# Mutational analysis of a minibinder against adenylate kinase

The target is an adenylate kinase from Enterobacterales, or possibly one domain of it. The site comprises a β-strand and its neighbouring helices and loops, where a 68-residue minibinder pairs its fourth strand with the target backbone. All structures and outcomes here are computed predictions rather than measurements, and real binding may differ.

Target sequence: MLIFIAGVHGVGKGYLCSFAKDDFGVTHVSASELIKNNSNIKFDNSKLTATPDKNQSILLTALNALKSKVSNILLDGHFTLINKNGDIEVLKQEVFEEMGLDGVILVEESPDTIRERIMKRDGSDITYDLNKLMEAERENAKYVTNKINVPLIILESPTTNDLSIALKKLGMVKKHAQTTL

Starting binder: MKDLEIDNEDYSAKSVEDEDGKSAELGIVIKEKGIPSGIEIFYSIKIDKNKVSSVEDVEKEIEKFLEK

In silico complex, binder last:
């Protein structure tokens, strides 16, 4: 089972994904790290300029290899990007179509909480329009999940119990209870 | 039936426009109700246009899907 978990930077996905690893035994990976760690996979063409199509090919190759090794994957990523000009770019539905997603979880949080978390981590404020980015992320998540016909669950300021409800609703089964003896 | 909206106690649903306008299937987005606050659940389904001739037919298909 492949679940895509999305949300803008600062929403707190790391905490939630750690819980899912412990309680559901999912393999948690990020799309950006799959691309980065697999950049040398048989793509060395002189005309490549770090295009979205190249990153997509790397991602799909790495993701397909991972699917052959593990049963349940929580793929961490986004539906939008901030480009080099500071503009919001929405990822096209084609980026997601070949992944074979079984469902999507979008994590949202209040803008004030996100700004606070980013300030604590980075020591500087966000330079982009966070509210517009959050709206674009939500709208593209709705658009893409409709086009590829998969469930979408949106979690607002979620607890780990809310994530558990979402994962069960998508058909994921918890690990067996550990024997404490 | 291209501008369908349903809103009842259990769910809301809207038809989704096909960009090509030629699909034999009607796209429906369903929002489930009765979910704890802070959780929103959306399903996307396709319904054969030949199976449905009314809003009531679409409601029956949605209810069959949700009972699974």
């Amino acid at each position: 089972m492949l679940i895509f978990i999305a949300g803008v930077h600062g929403v707190g996905k790391g905490y939630l994904c750690s819980f899912a690893k412990d309680d559901f035994g999912v393999t948690h990976v990020s799309a950006s790290e799959l691309i980065k760690n697999n950049s040398n996979i048989k793509f060395d063409n002189s005309k490549l300029t770090a295009t979205p199509d190249k990153n997509q090919s790397i991602l799909l190759t790495a993701l397909n290899a991972l699917k052959s090794k593990v049963s349940n994957i929580l793929l961490d990523g986004h539906f939008t990007l901030i480009n080099k000009n500071g503009d919001i770019e929405v990822l096209k539905q084609e980026v997601f179509e070949e992944m074979g997603l079984d469902g999507v979880i979008l994590v949202e949080e209040s803008p004030d909480t996100i700004r606070e978390r980013i300030m604590k981590r980075d020591g500087s404020d966000i330079t982009y329009d966070l509210n517009k980015l959050m709206e674009a992320e939500r709208e593209n998540a709705k658009y893409v999940t409709n086009k590829i016909n998969v469930p979408l669950i949106i979690l607002e300021s979620p607890t780990t119990n809310d994530l558990s409800i979402a994962l069960k609703k998508l058909g994921m089964v918890k690990k067996h209870a550990q024997t404490t003896l | 039936m291209k501008d369908l909206e349903i809103d009842n106690e259990d769910y809301s649903a809207k038809s989704v426009e096909d960009e090509d306008g030629k699909s034999a299937e009607l796209g429906i987005v369903i929002k489930e109700k009765g979910i704890p606050s802070g959780i929103e659940i959306f399903y996307s389904i396709k319904i054969d246009k030949n199976k449905v001739s009314s809003v009531e037919d679409v409601e029956k298909e949605i209810e069959k899907f949700l009972e699974k």

Each round mutates the incumbent, the best binder design so far.

## 1. p.Val16Tyr

Val16, on the binder's second strand, rests against target Asn146. Replacing it with tyrosine is predicted to be strongly deleterious. Tyr16 only grazes Asn146, while binder Pro36 gains contact with target Ile165. The ring may be too bulky here, shifting how the binder sits.

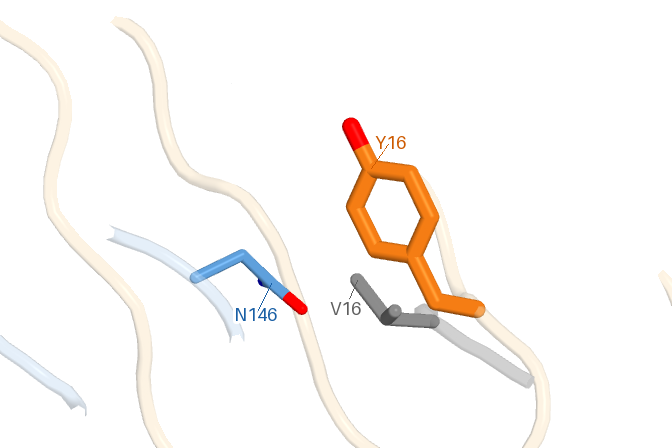
Binder p.Val16Tyr beside target Asn146, with the old side chain in gray, the new one in orange and the target in blue. The close-ups each come from a single predicted structure, whose polar contacts are dashed; the discussion ignores those that don't recur across predictions.

## 2. p.Val16Ile and p.Phe42Tyr

Binder Val16 touches target Asn146, while Phe42, on the binder's fourth strand, lies against target Lys142, Leu152 and Ile154 and pairs with the Leu152 backbone. The double mutant ranks far lower than the incumbent. It cannot be placed reliably on the target, and the effects of these small additions cannot be separated.

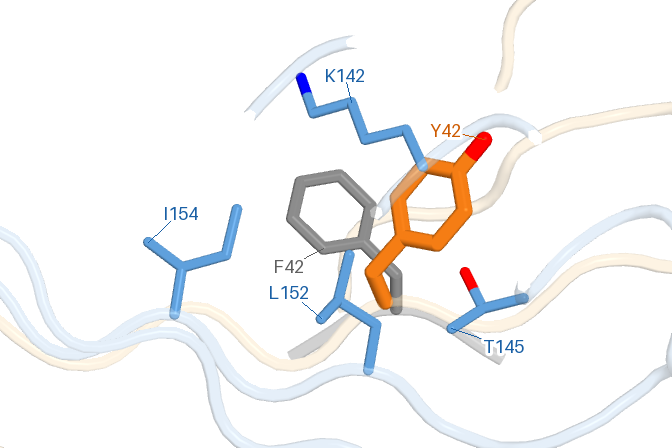
Binder p.Phe42Tyr with target Lys142, Thr145, Leu152 and Ile154.

## 3. p.Ile39Lys and p.Glu40Lys

On the fourth strand, binder Ile39 nestles against target Leu155, Asp162 and Ile165. Binder Glu40 forms a salt bridge with target Arg138 and pairs with the Ile154 backbone. Predicted affinity decreases sharply with lysine at both positions, and no dependable binding mode emerges. Charge in a largely hydrophobic patch, repulsion from Arg138, or both could be responsible.

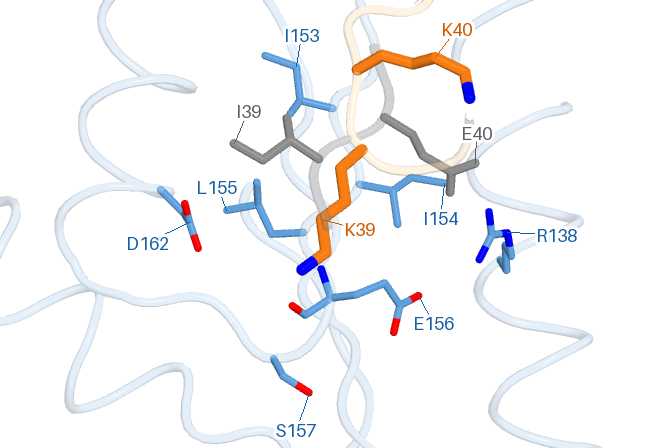
Binder p.Ile39Lys and p.Glu40Lys, overlaid on the earlier pose, near target Arg138, Ile154, Leu155 and Asp162.

## 4. p.Val16Trp

Tryptophan replaces binder Val16 at its contact with target Asn146. Predicted binding is greatly reduced. Trp16 nevertheless touches and hydrogen-bonds to Asn146, and binder Pro36 again meets target Ile165. These contacts do not explain the loss, although the parallel with tyrosine suggests that large rings here disturb the binder's seating.

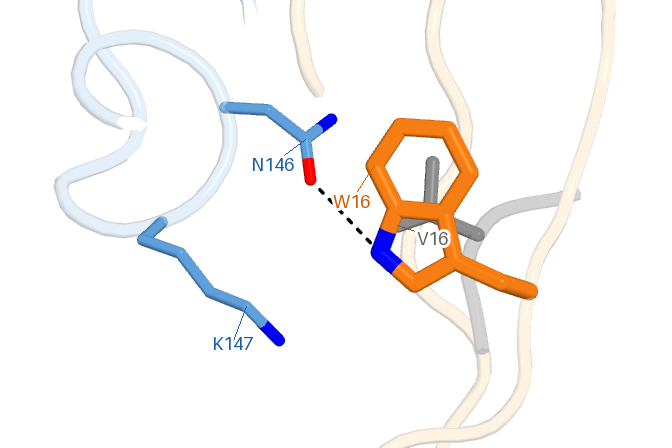
Binder p.Val16Trp beside target Asn146 and Lys147.

## 5. p.Glu32Leu and p.Phe42Tyr

Glu32, on the binder's third strand, forms a salt bridge with target Lys169, and binder Phe42 covers target Lys142, Leu152 and Ile154. Together the mutations are predicted to impair binding severely, leaving the binder's position uncertain. Leucine cannot keep the charge pair, a plausible cost that this round does not isolate.

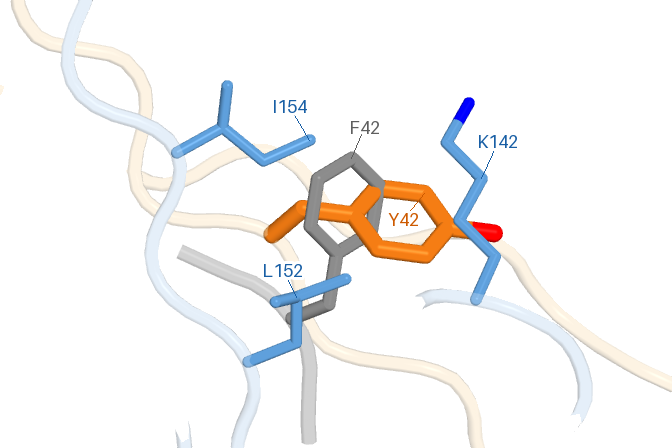
Binder p.Phe42Tyr among target Lys142, Leu152 and Ile154.

## 6. p.Glu19Ser, p.Ile39Pro and p.Tyr43Arg

Binder loop residue Glu19 brushes target Tyr143 and Lys147. On the fourth strand, binder Ile39 meets target Leu155, Asp162 and Ile165, and binder Tyr43 lies against target Pro151. This variant ranks far lower and has no reliable pose. Proline lacks an amide hydrogen and may distort the pairing strand, though either other mutation could contribute.

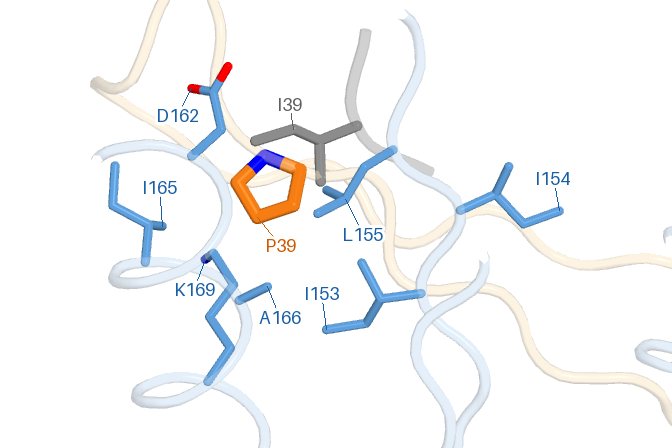
Binder p.Ile39Pro near target Leu155, Asp162 and Ile165.

## 7. p.Glu32Tyr and p.Tyr43Glu

Binder Glu32 pairs with target Lys169, and binder Tyr43 covers target Pro151. Swapping the two residue types is predicted to be highly deleterious. The complex is too uncertain to assign contacts, but losing the salt bridge or the favorable packing of an aromatic ring on proline could account for the result.

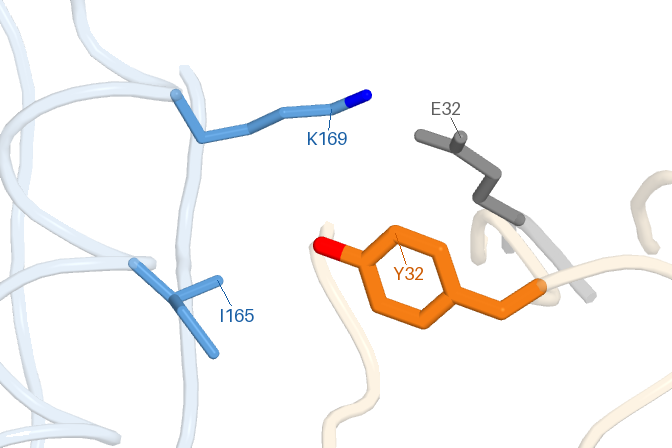
Binder p.Glu32Tyr, overlaid on the earlier pose, beside target Ile165 and Lys169.

## 8. p.Glu40Asp

This mutation shortens binder Glu40, which reaches target Arg138 with its side chain and target Ile154 with its backbone. Predicted affinity decreases steeply, and the binder no longer docks convincingly. Retaining the charge is evidently not enough. Aspartate is a poor β-strand former and may weaken the backbone pairing.

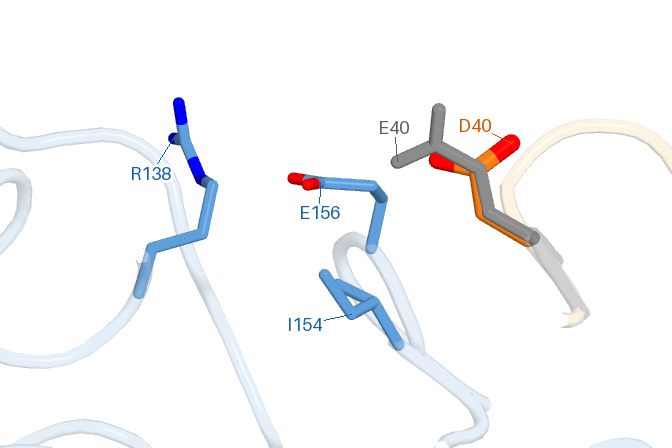
Binder p.Glu40Asp with target Arg138, Ile154 and Glu156.

## 9. p.Lys46His

Lys46, further along the binder's fourth strand, leans on target Asn149. Histidine is predicted to be neutral, and the incumbent stays. His46 keeps the same contact, suggesting that lysine's length and full positive charge are dispensable here.

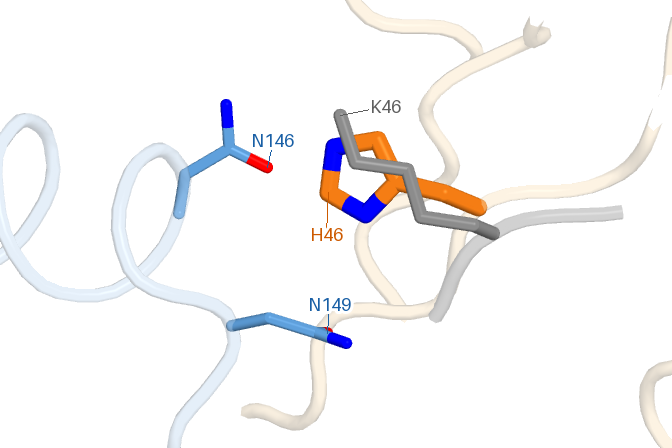
Binder p.Lys46His beside target Asn146 and Asn149.

## 10. p.Val16Ile and p.Glu40Asn

Binder Val16 contacts target Asn146, and binder Glu40 engages target Arg138 and Ile154. With both mutated, predicted binding is much reduced and no trustworthy pose remains. Asparagine, like aspartate, is generally ill suited to strands. However, p.Val16Ile also features in the loss in round 2, so neither mutation can be singled out.

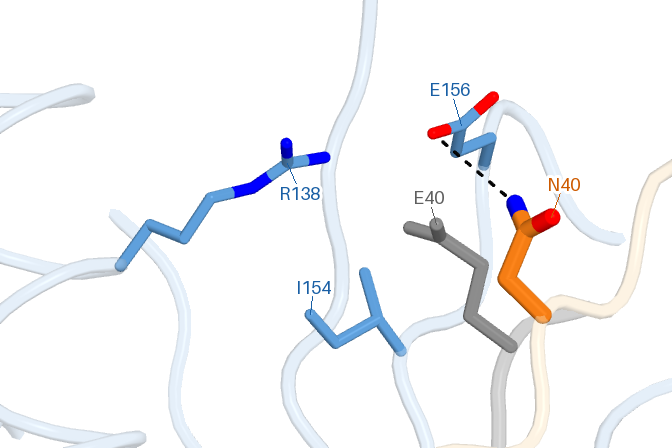
Binder p.Glu40Asn with target Arg138, Ile154 and Glu156.

## 11. p.Ile41Val and p.Phe42Tyr

In the middle of the pairing strand, binder Ile41 touches target Ile153 and Lys169, while binder Phe42 faces target Lys142, Leu152 and Ile154. The pair is predicted to improve binding, and this variant replaces the starting design as the incumbent.

Val41 and Tyr42 keep the same partners, including the backbone bond to Leu152, so the contacts leave the gain unexplained. Tyrosine is acceptable in this setting, which suggests that the losses in rounds 2 and 5 arise from the accompanying mutations or from those particular combinations.

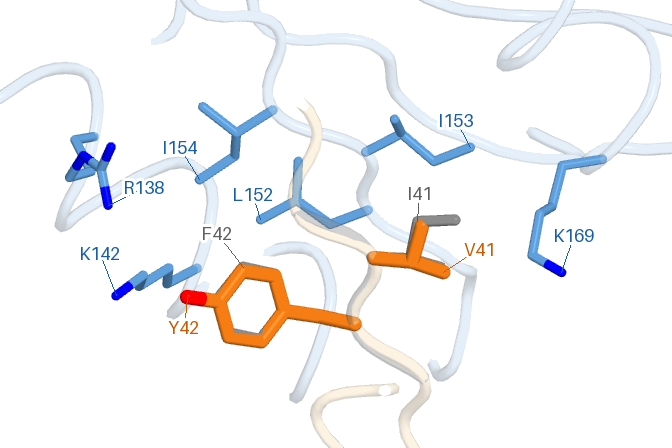
Binder p.Ile41Val and p.Phe42Tyr near target Lys142, Leu152, Ile153, Ile154 and Lys169.

## 12. p.Glu17Gln, p.Tyr43His and p.Ile45Val

Binder Glu17, in a loop, and Ile45, on the fourth strand, make only glancing contact with target Lys147 and Asn149, respectively. Binder Tyr43 rests on target Pro151. The triple mutant ranks far lower than the new incumbent, and its placement is unresolved. The smaller, more polar histidine may cover Pro151 less well, but its effect is not isolated.

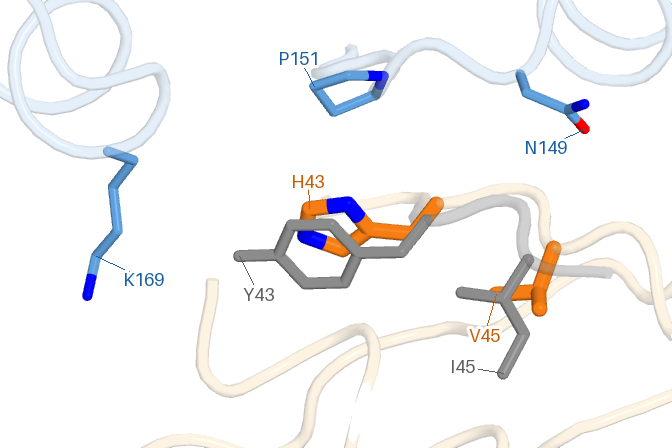
Binder p.Tyr43His and p.Ile45Val with target Asn149, Pro151 and Lys169.

## 13. p.Gly38Asn and p.Tyr43Phe

Binder Gly38, in the loop entering the fourth strand, hydrogen-bonds backbone to backbone with target Glu156, and binder Tyr43 contacts target Pro151. The combination is predicted to be strongly deleterious and yields no credible pose. Glycine may allow a backbone shape that asparagine adopts less readily, or the tyrosine hydroxyl may matter.

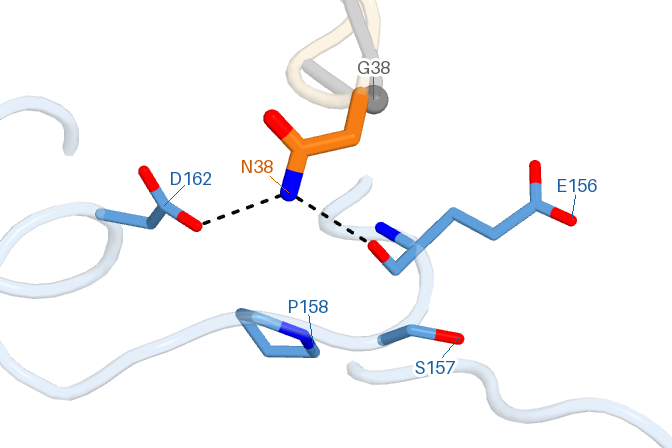
Binder p.Gly38Asn near target Glu156, Ser157, Pro158 and Asp162.

## 14. p.Val29Leu

Val29, on the binder's third strand, sits against target Asn146. Predicted affinity increases with leucine, which is carried forward.

Leu29 reaches target Lys142 instead. Binder Val16 gains contact with target Tyr143, and binder Ser44 and the Ile28 backbone gain hydrogen bonds to target Asn146, while binder Lys46 leaves target Asn149. The longer side chain probably meets the aliphatic stem of Lys142 and lets the sheet settle more favorably against the target helix.

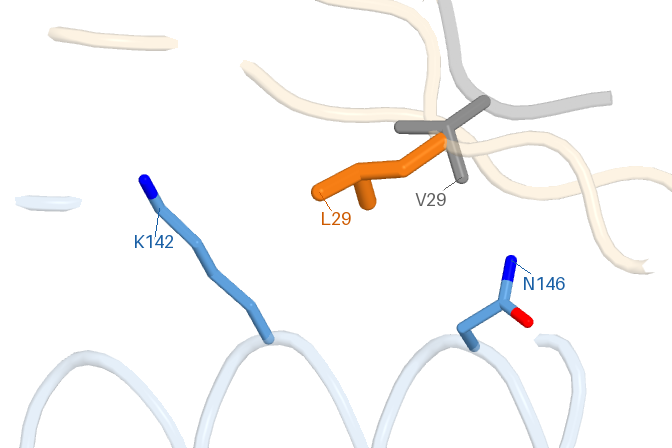
Binder p.Val29Leu beside target Lys142 and Asn146.

## 15. p.Glu17Met, p.Glu19His and p.Ile35Met

All three positions lie in binder loops. Glu17 skims target Tyr143 and Lys147, Glu19 makes a backbone hydrogen bond to target Tyr143, and Ile35 just reaches target Lys169. The mutations are predicted to impair binding and are not kept.

Met17 and His19 have no persistent target contact, and Met35 only grazes target Ile165 and Lys169. Binder Val16, Leu29 and Lys46 also lose their packing against target Tyr143, Lys142 and Lys147, respectively. The acidic loop may help hold this side of the binder against the lysine-bearing helix.

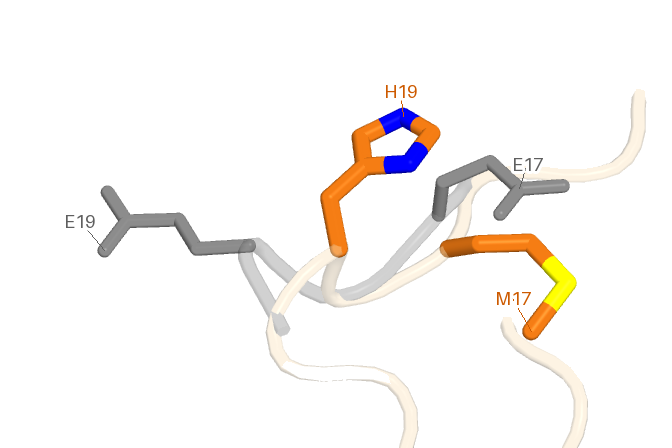
Binder p.Glu17Met and p.Glu19His, with the old binder overlaid on the new pose and no target residue close enough to draw.

## 16. p.Ala24Pro, p.Ile35Val and p.Lys46Asn

In the binder's loops, Ala24 has no lasting target contact and Ile35 lightly touches target Lys169. Binder Lys46 now lies against target Lys147 and hydrogen-bonds to its backbone. This set is predicted to be beneficial, and all three mutations enter the incumbent.

Asn46 hydrogen-bonds to target Asn149 and the Asn146 backbone, whereas Pro24 and Val35 make no steady contact with the target. Binder Glu19 and Glu40 gain packing against target Tyr143 and Ile154, respectively. A short amide may suit this polar helix end, and proline may stiffen its loop, but the credit cannot be divided.

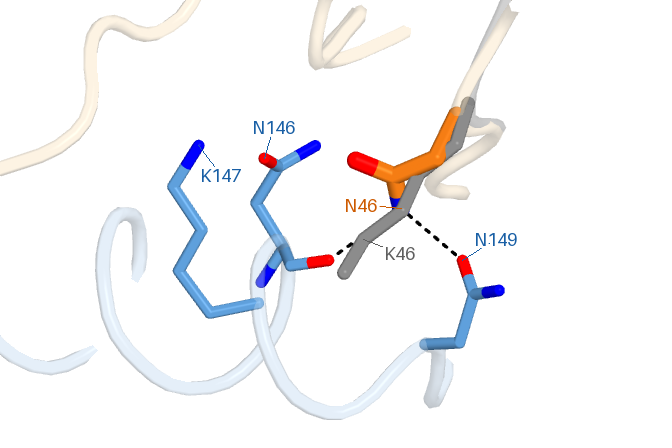
Binder p.Lys46Asn with target Asn146, Lys147 and Asn149.

## 17. p.Glu40Leu

Binder Glu40 forms a salt bridge with target Arg138 and both touches and pairs with target Ile154, but also lies near the like charge of target Glu108. Predicted binding is essentially unchanged with leucine, so the incumbent is retained.

Leu40 keeps the backbone bond and lies against target Ile154 and Glu156. Nonpolar packing and relief of repulsion may offset the lost salt bridge. Alongside the aspartate result, obtained on an earlier design, this suggests that strand compatibility and side-chain shape matter more here than negative charge.

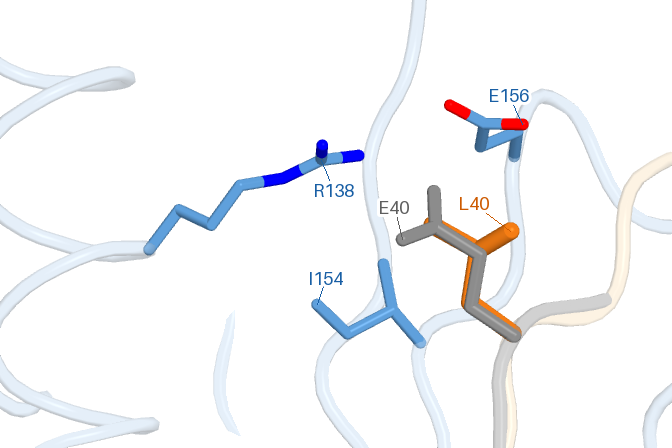
Binder p.Glu40Leu with target Arg138, Ile154 and Glu156.

## Final design and target preferences

The best design is that of round 16, which ranks far higher than the start. It carries p.Ala24Pro, p.Val29Leu, p.Ile35Val, p.Ile41Val, p.Phe42Tyr and p.Lys46Asn, and its interface is predicted with confidence.

Final binder: MKDLEIDNEDYSAKSVEDEDGKSPELGILIKEKGVPSGIEVYYSINIDKNKVSSVEDVEKEIEKFLEK

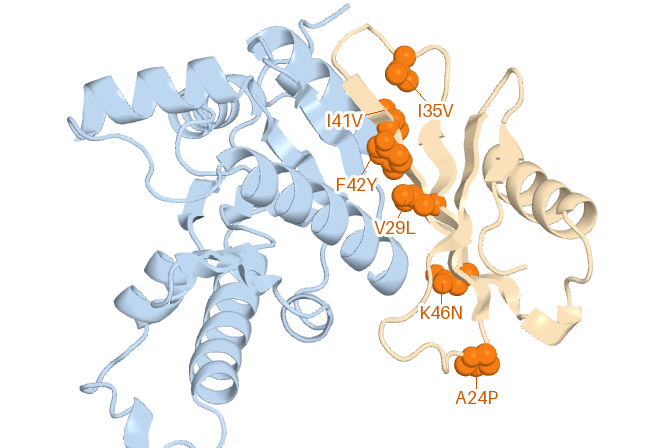
The final complex, with the target in pale blue, the binder in pale orange and side chains that differ from the start as orange spheres.

The predictions favor a binder whose backbone at positions 38, 40 and 42 pairs with target Glu156, Ile154 and Leu152. Along this strand, the favored design places aliphatic side chains at 39 and 41 against target Leu155, Ile165 and Ile153, and aromatic rings at 42 and 43 against target Lys142 and Pro151. Binder position 40 accepts glutamate or leucine.

Against the target helix spanning Lys142 to Lys147, the predictions favor compact valine at binder position 16 and leucine at 29, with small polar residues at 44 and 46 hydrogen-bonding to target Asn146 and Asn149. At the rim, binder Asp18, Glu19 and Glu32 form salt bridges with target Lys147, Lys92 and Lys169, respectively.

The clearest choices to avoid in the binder are large aromatics at 16 and aspartate at 40, each predicted to be strongly deleterious alone. Lysine or proline at 39, and replacement of Glu17, Glu19, Glu32, Gly38 or Tyr43, also appear disfavored, although that evidence comes only from combined mutations.